The binder covers a mostly helical face of a Rap1a immunity protein domain-containing protein from Vibrio agarilyticus, where aliphatic and aromatic side chains lie between charged edges. The binder, a 92-residue miniprotein, meets it with two helices and their connecting loop.

Target sequence: MLLMLSFSVQAEYTKDDESICVAGRTAAGLIMHYRQQGESAQDLFDYFGSVDVPKSVKSIYIKLVEQAYKLPKVSNLEYKEMAISQFEERTYALCKEQRSK

Starting binder: MSLVDIFDDLFRAVMTQPDISKRLIRRLFDLKVLFHSALMNRDPDNDDRMEALARRLRRIVSRYMGRRLRYADGDEDGDDDFDADEDDEDED

The predicted pose of the binder on its target:
């Protein structure tokens, strides 16, 4: 017979998960803003190569730089704002999806 | 409102401005990576560090917005309000 009392929840999204995904969204926004100002990806790779934080943090930022620089730089201010917002929300959505498994 | 939400709101207040300087963006990167690192490695010392970083960011935002108000009132952008004193205040 079975077990009717197993209430274990799977794939639960916690407050800590939200904090991490918000932090990732903000990082994406900052990186895409830098991209949309026409600055070089190499400047960011050099910065993250020198900053004294754990490798796991560096890896997050380096991946975001790679992703942001695959997207076009746009010239119109409204389209720049749109590019930044879309990259933020993509990053947040992927984080949320990944942490809900 | 969590500390992460406060930090994010302060970043967005500055990052929605279209003409922020490269120097300010670099300072924002410095604060952001340290805050993100402390968040991912939570221990008692890192909670205090996150609070200190949020206080530093709040001061930067306030001075940036104050500089913009002076500019809007007809004064030119002055770099001397921006700087070295903030860093000295936060050493403790």

All structures and binding changes here are computed predictions, not laboratory observations. Each round mutates the template, meaning the best design so far, and is compared with it.

## Round 1: Position 5

Binder Asp5, on the first helix, has no steady target contact. True or false: with Asp5 to Trp, the binder is predicted to bind less well than the template.

Result: False; predicted binding is about the same, and the template stays. Trp5 lies against target Glu18 and Val22, apparently too peripheral a contact to matter.

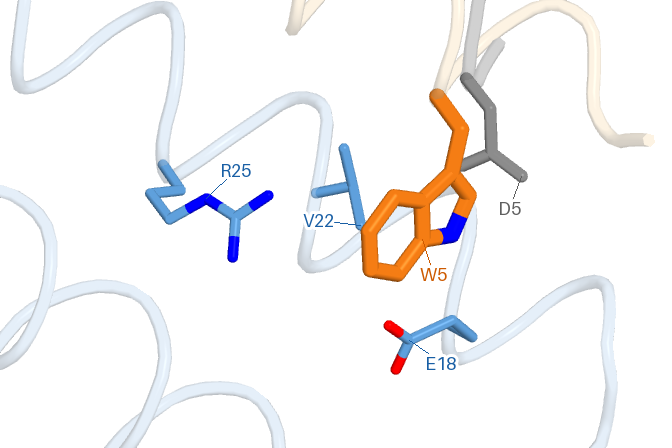
Asp5 to Trp near target Glu18, Val22 and Arg25, with the old side chain gray, the new one orange and target residues blue. Throughout, dashed lines are the polar contacts of just the one model drawn; the discussion ignores those that don't recur across predictions.

## Round 2: Positions 26 and 32

On the second helix, binder Arg26 rests on target Tyr47. Binder Lys32 lies along target Thr26, Ala27, Leu30 and Tyr61 and hydrogen-bonds to the Ala23 backbone. What should we expect from Arg26 to His with Lys32 to Asp?

Result: Likely impaired binding, so the template stays. His26 turns to target Tyr34, while Asp32 hydrogen-bonds to Tyr61 but loses Ala23, Thr26 and Ala27. A short carboxylate probably replaces lysine's long, partly greasy chain poorly, though either mutation could be responsible.

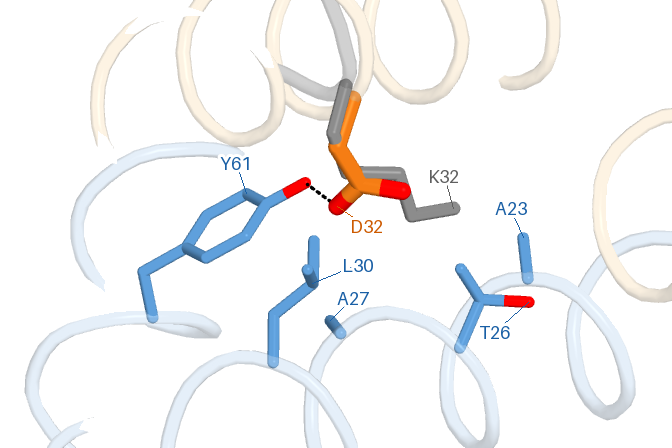
Lys32 to Asp among target Ala23, Thr26, Ala27, Leu30 and Tyr61.

## Round 3: Position 15

Binder Met15, on the first helix, touches target Leu30 and His33. Is there any binding benefit from Met15 to Gln?

Result: None; it is a predicted liability and is dropped. Gln15 still touches Leu30 and makes backbone hydrogen bonds with target Gly29 and His33. These probably fail to repay the cost of taking an amide out of water.

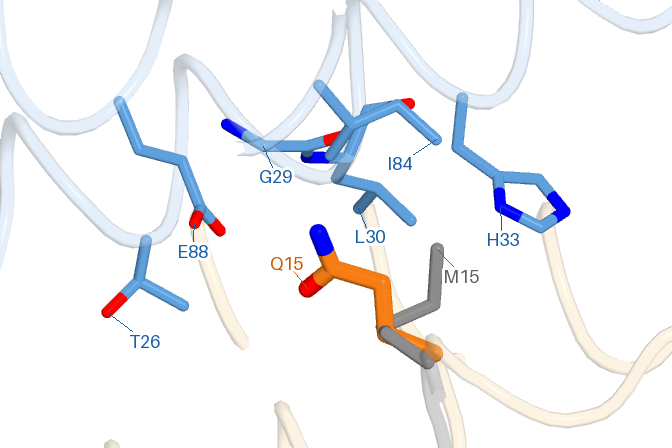
Met15 to Gln near target Gly29, Leu30 and His33.

## Round 4: Position 37

Binder Ser37, on the second helix, touches target Val53. If Ser37 to Asn were the only difference from the template, would binding remain the same?

Result: Yes, roughly, in the prediction, and Ser37 stays. Asn37 also reaches target Pro54 and Val57, but a polar group presumably gains little from these nonpolar neighbors.

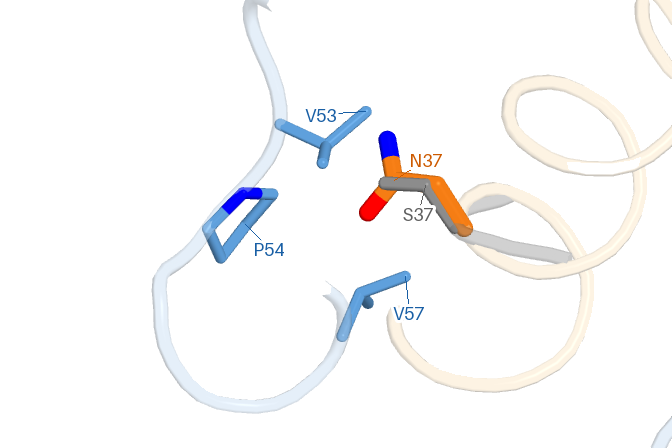
Ser37 to Asn beside target Val53, Pro54 and Val57.

## Round 5: Positions 22 and 26

Binder Lys22 forms salt bridges with target Glu39 and Asp43, and binder Arg26 leans on target Tyr47. True or false: Lys22 to His with Arg26 to Val weakens predicted binding.

Result: False; the modelled binding is comparable, and the template stands. His22 trades the salt bridges for target Tyr34, and Val26 has no steady partner. Salt bridges exposed to water often contribute little, which may explain the tolerance.

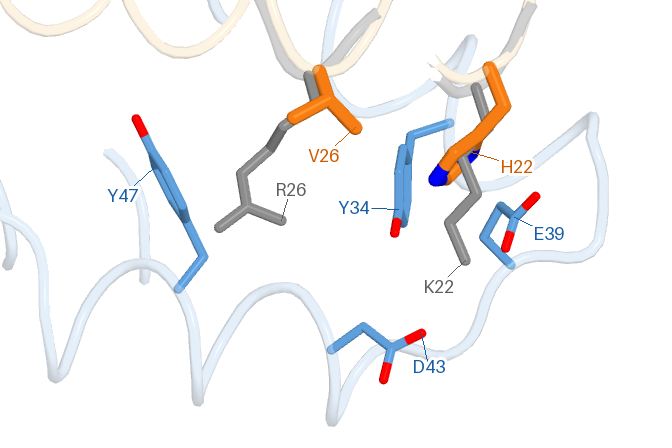
Lys22 to His and Arg26 to Val near target Tyr34, Glu39, Asp43 and Tyr47.

## Round 6: Positions 33, 36 and 37

Binder Val33 sits against target Phe48, Val53 and Tyr61. Binder His36 touches target Ala23 and hydrogen-bonds to Tyr61, and Ser37 meets Val53. What do we expect from Val33 to Trp, His36 to Tyr and Ser37 to Leu?

Result: Likely greatly impaired binding, and all are discarded. The binder cannot be placed reliably, so its new contacts are unknown. Enlarging three neighbors together plausibly overfills this site.

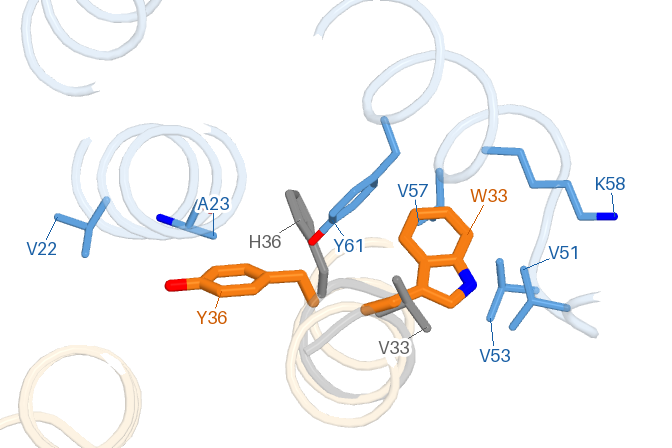
Val33 to Trp and His36 to Tyr, laid onto the earlier design's pose, near target Ala23, Val53 and Tyr61.

## Round 7: Positions 4 and 11

On the first helix, binder Val4 touches target Ser19 and Val22, and binder Phe11 covers target Thr26 and Leu30. Does binding benefit from Val4 to Leu with Phe11 to Ser?

Result: No; the pair is a large predicted liability and is dropped. No trustworthy arrangement emerges. Losing the aromatic cover over Leu30 is a plausible cause, but Leu4 may share the blame.

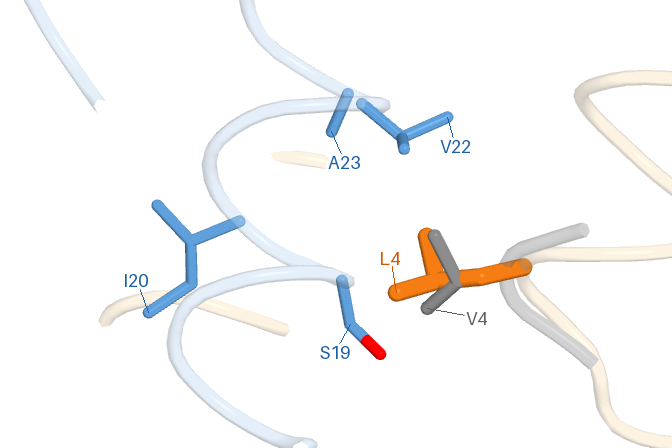
Val4 to Leu near target Ser19 and Val22.

## Round 8: Positions 37 and 40

Binder Ser37 meets target Val53, and binder Met40, a helical turn later, rests on target Ile60. With Ser37 to Asn and Met40 to Ser, would binding remain the same?

Result: No, it is predicted to decrease, and the template stays. Asn37 touches Val53 and Pro54, while Ser40 leaves Ile60 and only grazes target Ile20. Since Asn37 alone is neutral, the loss of methionine's hydrophobic reach is the likely cause.

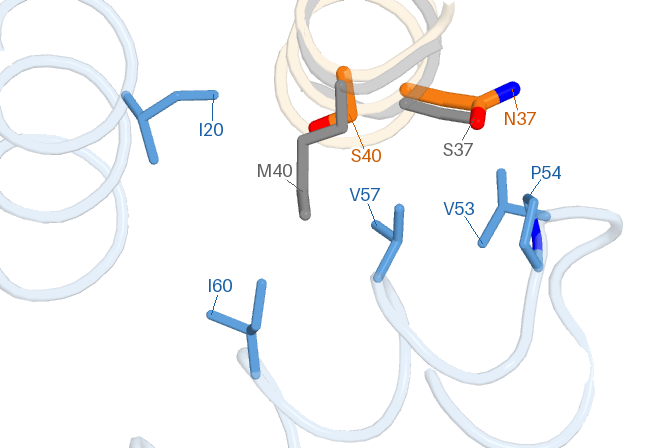
Ser37 to Asn and Met40 to Ser near target Ile20, Val53, Pro54 and Ile60.

## Round 9: Positions 17, 25 and 40

Binder Gln17, in the loop, brushes target His33. Binder Ile25 touches target Tyr34, and Met40 touches Ile60. True or false: Gln17 to His, Ile25 to Ala and Met40 to Lys together weaken predicted binding.

Result: True, by a large margin, and none is kept. The complex is too uncertain to read contacts from. Shrinking one hydrophobic side chain and charging another may undermine both ends of the second helix.

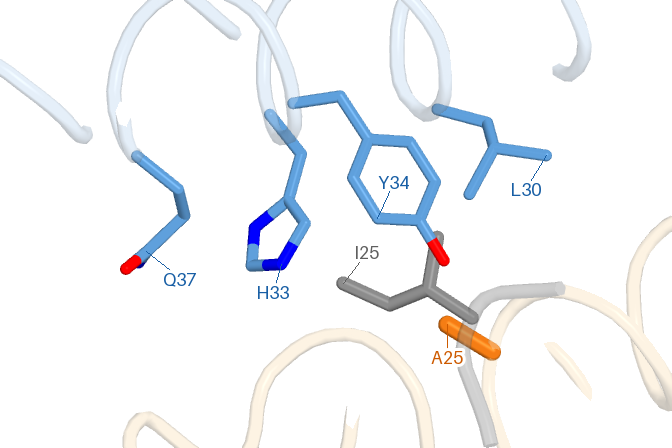
Ile25 to Ala near target Leu30, His33 and Tyr34.

## Round 10: Positions 4, 25 and 37

Binder Val4 contacts target Ser19 and Val22, Ile25 contacts Tyr34, and Ser37 contacts Val53. What is the expected outcome of Val4 to Ile, Ile25 to Met and Ser37 to His?

Result: Likely comparable binding, leaving the template unchanged. Ile4 keeps the same partners, Met25 adds target Leu30 and His33, and His37 shifts to Pro54 and Val57. Wider contact does not guarantee a gain, although opposing effects could be cancelling here.

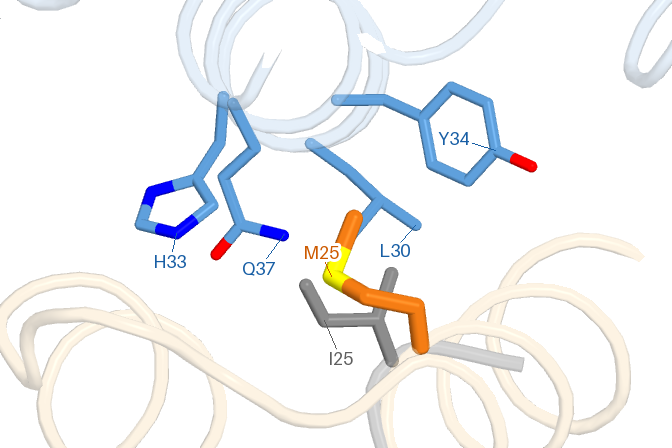
Ile25 to Met near target Leu30, His33 and Tyr34.

## Round 11: Position 25

Binder Ile25, early in the second helix, rests on target Tyr34. Is anything gained from Ile25 to Leu alone?

Result: Yes, a predicted benefit, and this becomes the template. Leu25 keeps Tyr34 and adds target Leu30. Methionine also reaches Leu30, so the advantage may lie in leucine's shape: it is less flexible than methionine and suits a helix better than isoleucine.

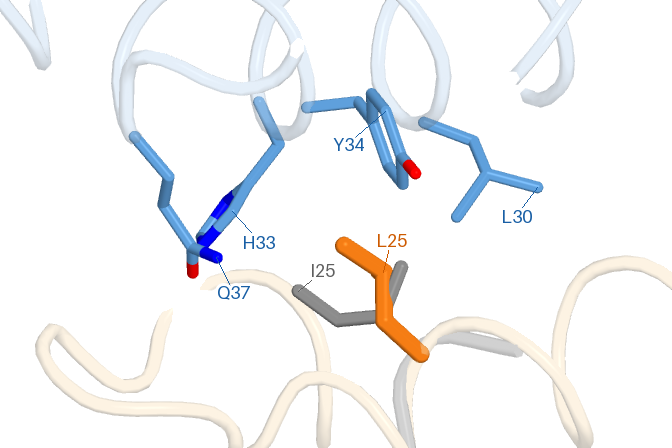
Ile25 to Leu near target Leu30, His33 and Tyr34.

## Round 12: Position 36

Binder His36 lies against target Ala23 and Tyr61, hydrogen-bonding to the latter. If His36 to Met were the only difference, would binding remain the same?

Result: No, the computed binding decreases, and His36 stays. Met36 keeps both neighbors and adds target Val57, but loses the hydrogen bond. A polar ring seems to serve Tyr61 better than extra grease does.

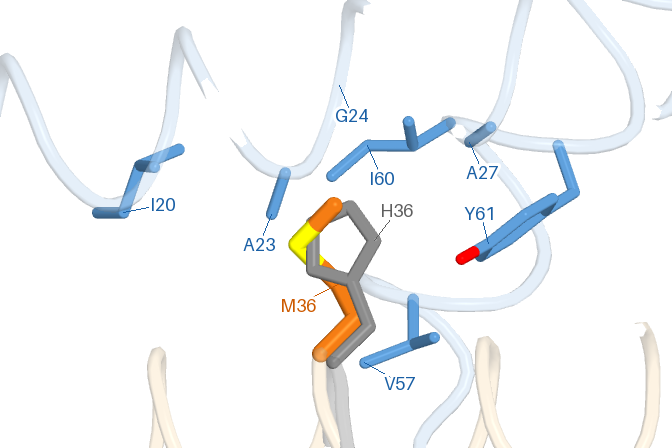
His36 to Met among target Ala23, Val57 and Tyr61.

## Round 13: Positions 4, 8 and 15

Binder Val4 touches target Ser19 and Val22, and Met15 touches Leu30 and His33. Binder Asp8 touches target Val22, pairs with Arg25 and hydrogen-bonds to Thr26. True or false: Val4 to Ala, Asp8 to His and Met15 to Leu weaken predicted binding.

Result: False; predicted binding improves, and all three join the template. Ala4 keeps its partners. His8 lies against Arg25, giving up the salt bridge but retaining the Thr26 bond. Leu15 keeps its neighbors and adds a backbone hydrogen bond with His33. The helix may sit more snugly, but no single mutation can take the credit.

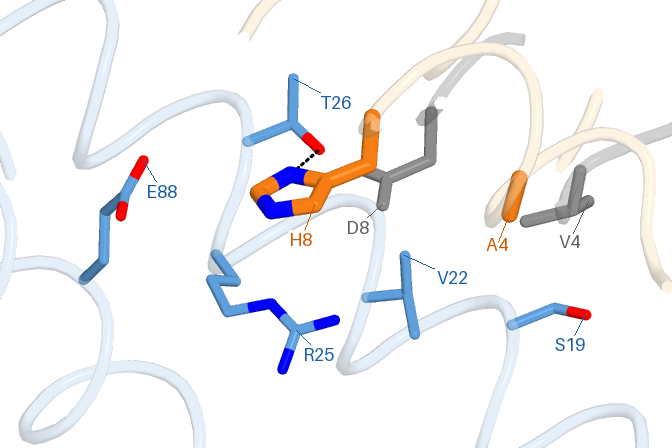
Asp8 to His and Val4 to Ala near target Ser19, Val22, Arg25 and Thr26.

## Round 14: Positions 13 and 29

Binder Ala13 has no steady target contact, whereas binder Phe29 nestles among target Leu30, Ile31, Tyr34, Leu44, Tyr47 and Phe48. What should we expect from Ala13 to Gln with Phe29 to Leu?

Result: Likely improved binding, and both enter the template. Gln13 remains unengaged, and Leu29 keeps only Leu30, Tyr47 and Phe48. Nearby, binder Leu25 gains target His33 and binder Val33 gains Phe48. The smaller side chain may let the helix settle, though the contacts do not fully explain the gain.

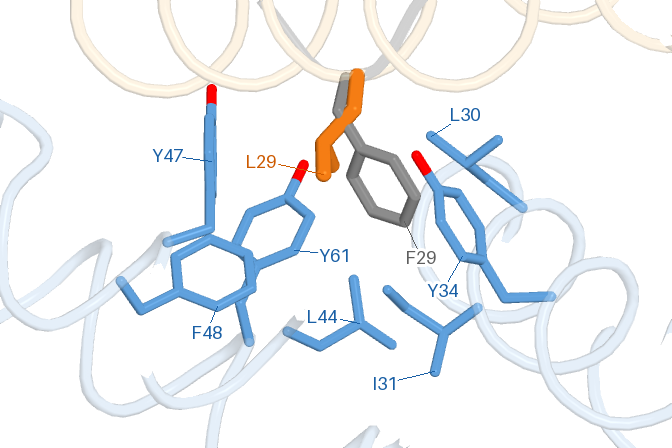
Phe29 to Leu among target Leu30, Tyr34, Tyr47 and Phe48.

## Round 15: Positions 5, 20 and 33

Binder Asp5 now sits near the like-charged target Glu18. Binder Ile20, in the loop, contacts target His33 and Gln37, and Val33 contacts Tyr47, Phe48 and Tyr61. Is there any benefit from Asp5 to Glu, Ile20 to Leu and Val33 to Met?

Result: None; the set is a predicted liability and is dropped. Glu5 adds target Val22 but remains near Glu18, and Leu20 keeps the same partners. Met33 trades Tyr47 for target Val51 and Val53, and its length may displace the helix.

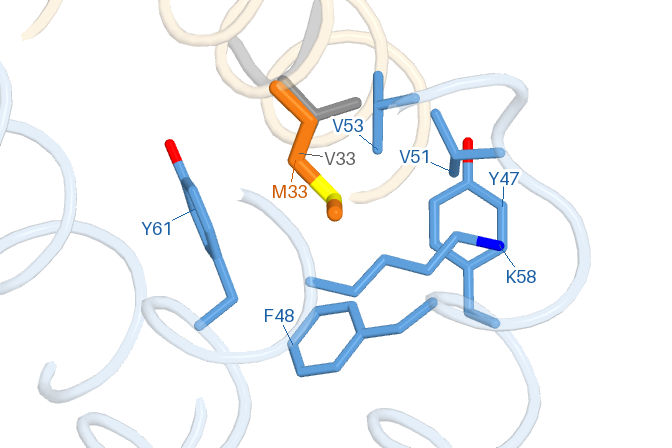
Val33 to Met near target Tyr47, Phe48, Val51, Val53 and Tyr61.

## Round 16: Positions 33 and 48

Binder Val33 rests on target Tyr47, Phe48 and Tyr61, while binder Asp48, on the third helix, has no steady target contact. With Val33 to Met and Asp48 to Ala, would binding remain the same?

Result: No, it is predicted to fall sharply, and the template stands. Met33 again shifts toward target Val51 and Val53, Ala48 stays unengaged, and binder Ala4 loses target Ser19 and Val22. Met33 is suspect in both setbacks but is never tested alone, and Ala48 could affect the binder's own fold.

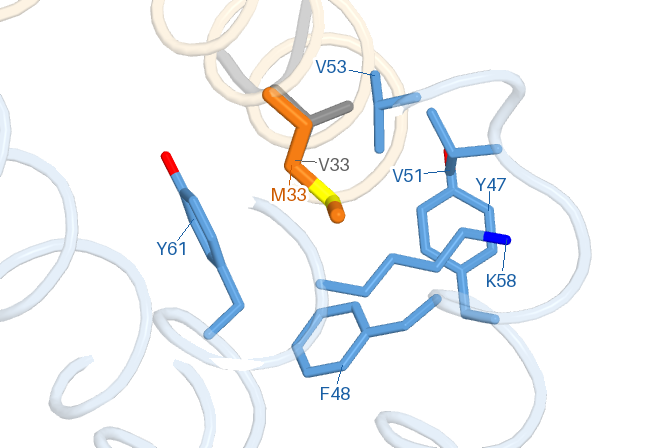
Val33 to Met beside target Phe48, Val51, Val53 and Tyr61.

## What does this target want?

The best design comes from round 14 and is predicted to bind far better than the start. It carries Val4 to Ala, Asp8 to His, Ala13 to Gln, Met15 to Leu, Ile25 to Leu and Phe29 to Leu.

Final binder: MSLADIFHDLFRQVLTQPDISKRLLRRLLDLKVLFHSALMNRDPDNDDRMEALARRLRRIVSRYMGRRLRYADGDEDGDDDFDADEDDEDED

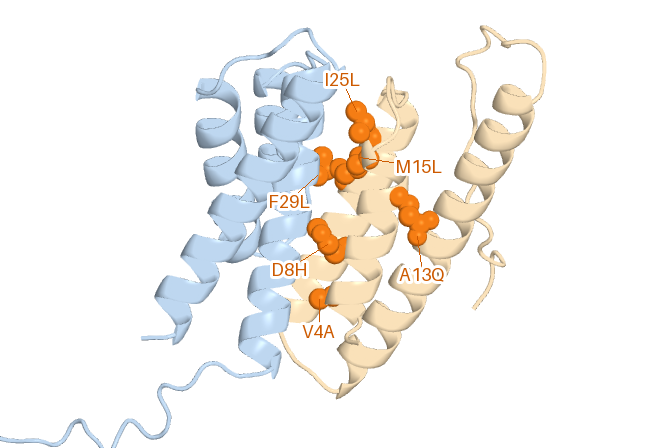
The whole final complex, with the target pale blue, the binder pale orange and side chains that differ from the start as orange spheres.

The predictions favor well-fitted hydrophobic side chains around target Leu30: binder Phe11 and leucines at 15, 25 and 29. They also favor retaining compact Val33 against target Phe48 and Tyr61, and Met40 against Ile60. The polar contacts to preserve are from binder position 8 to target Thr26, Lys32 to the Ala23 backbone, and His36 to Tyr61.

Binder positions 5, 22, 26 and 37 appear more forgiving. The predictions argue against polar replacements at 15 and 40 and against losing the hydrogen bond at 36. Less certainly, since these mutations come in groups, they warn against serine at 11, alanine at 25, aspartate at 32 and added bulk at 33.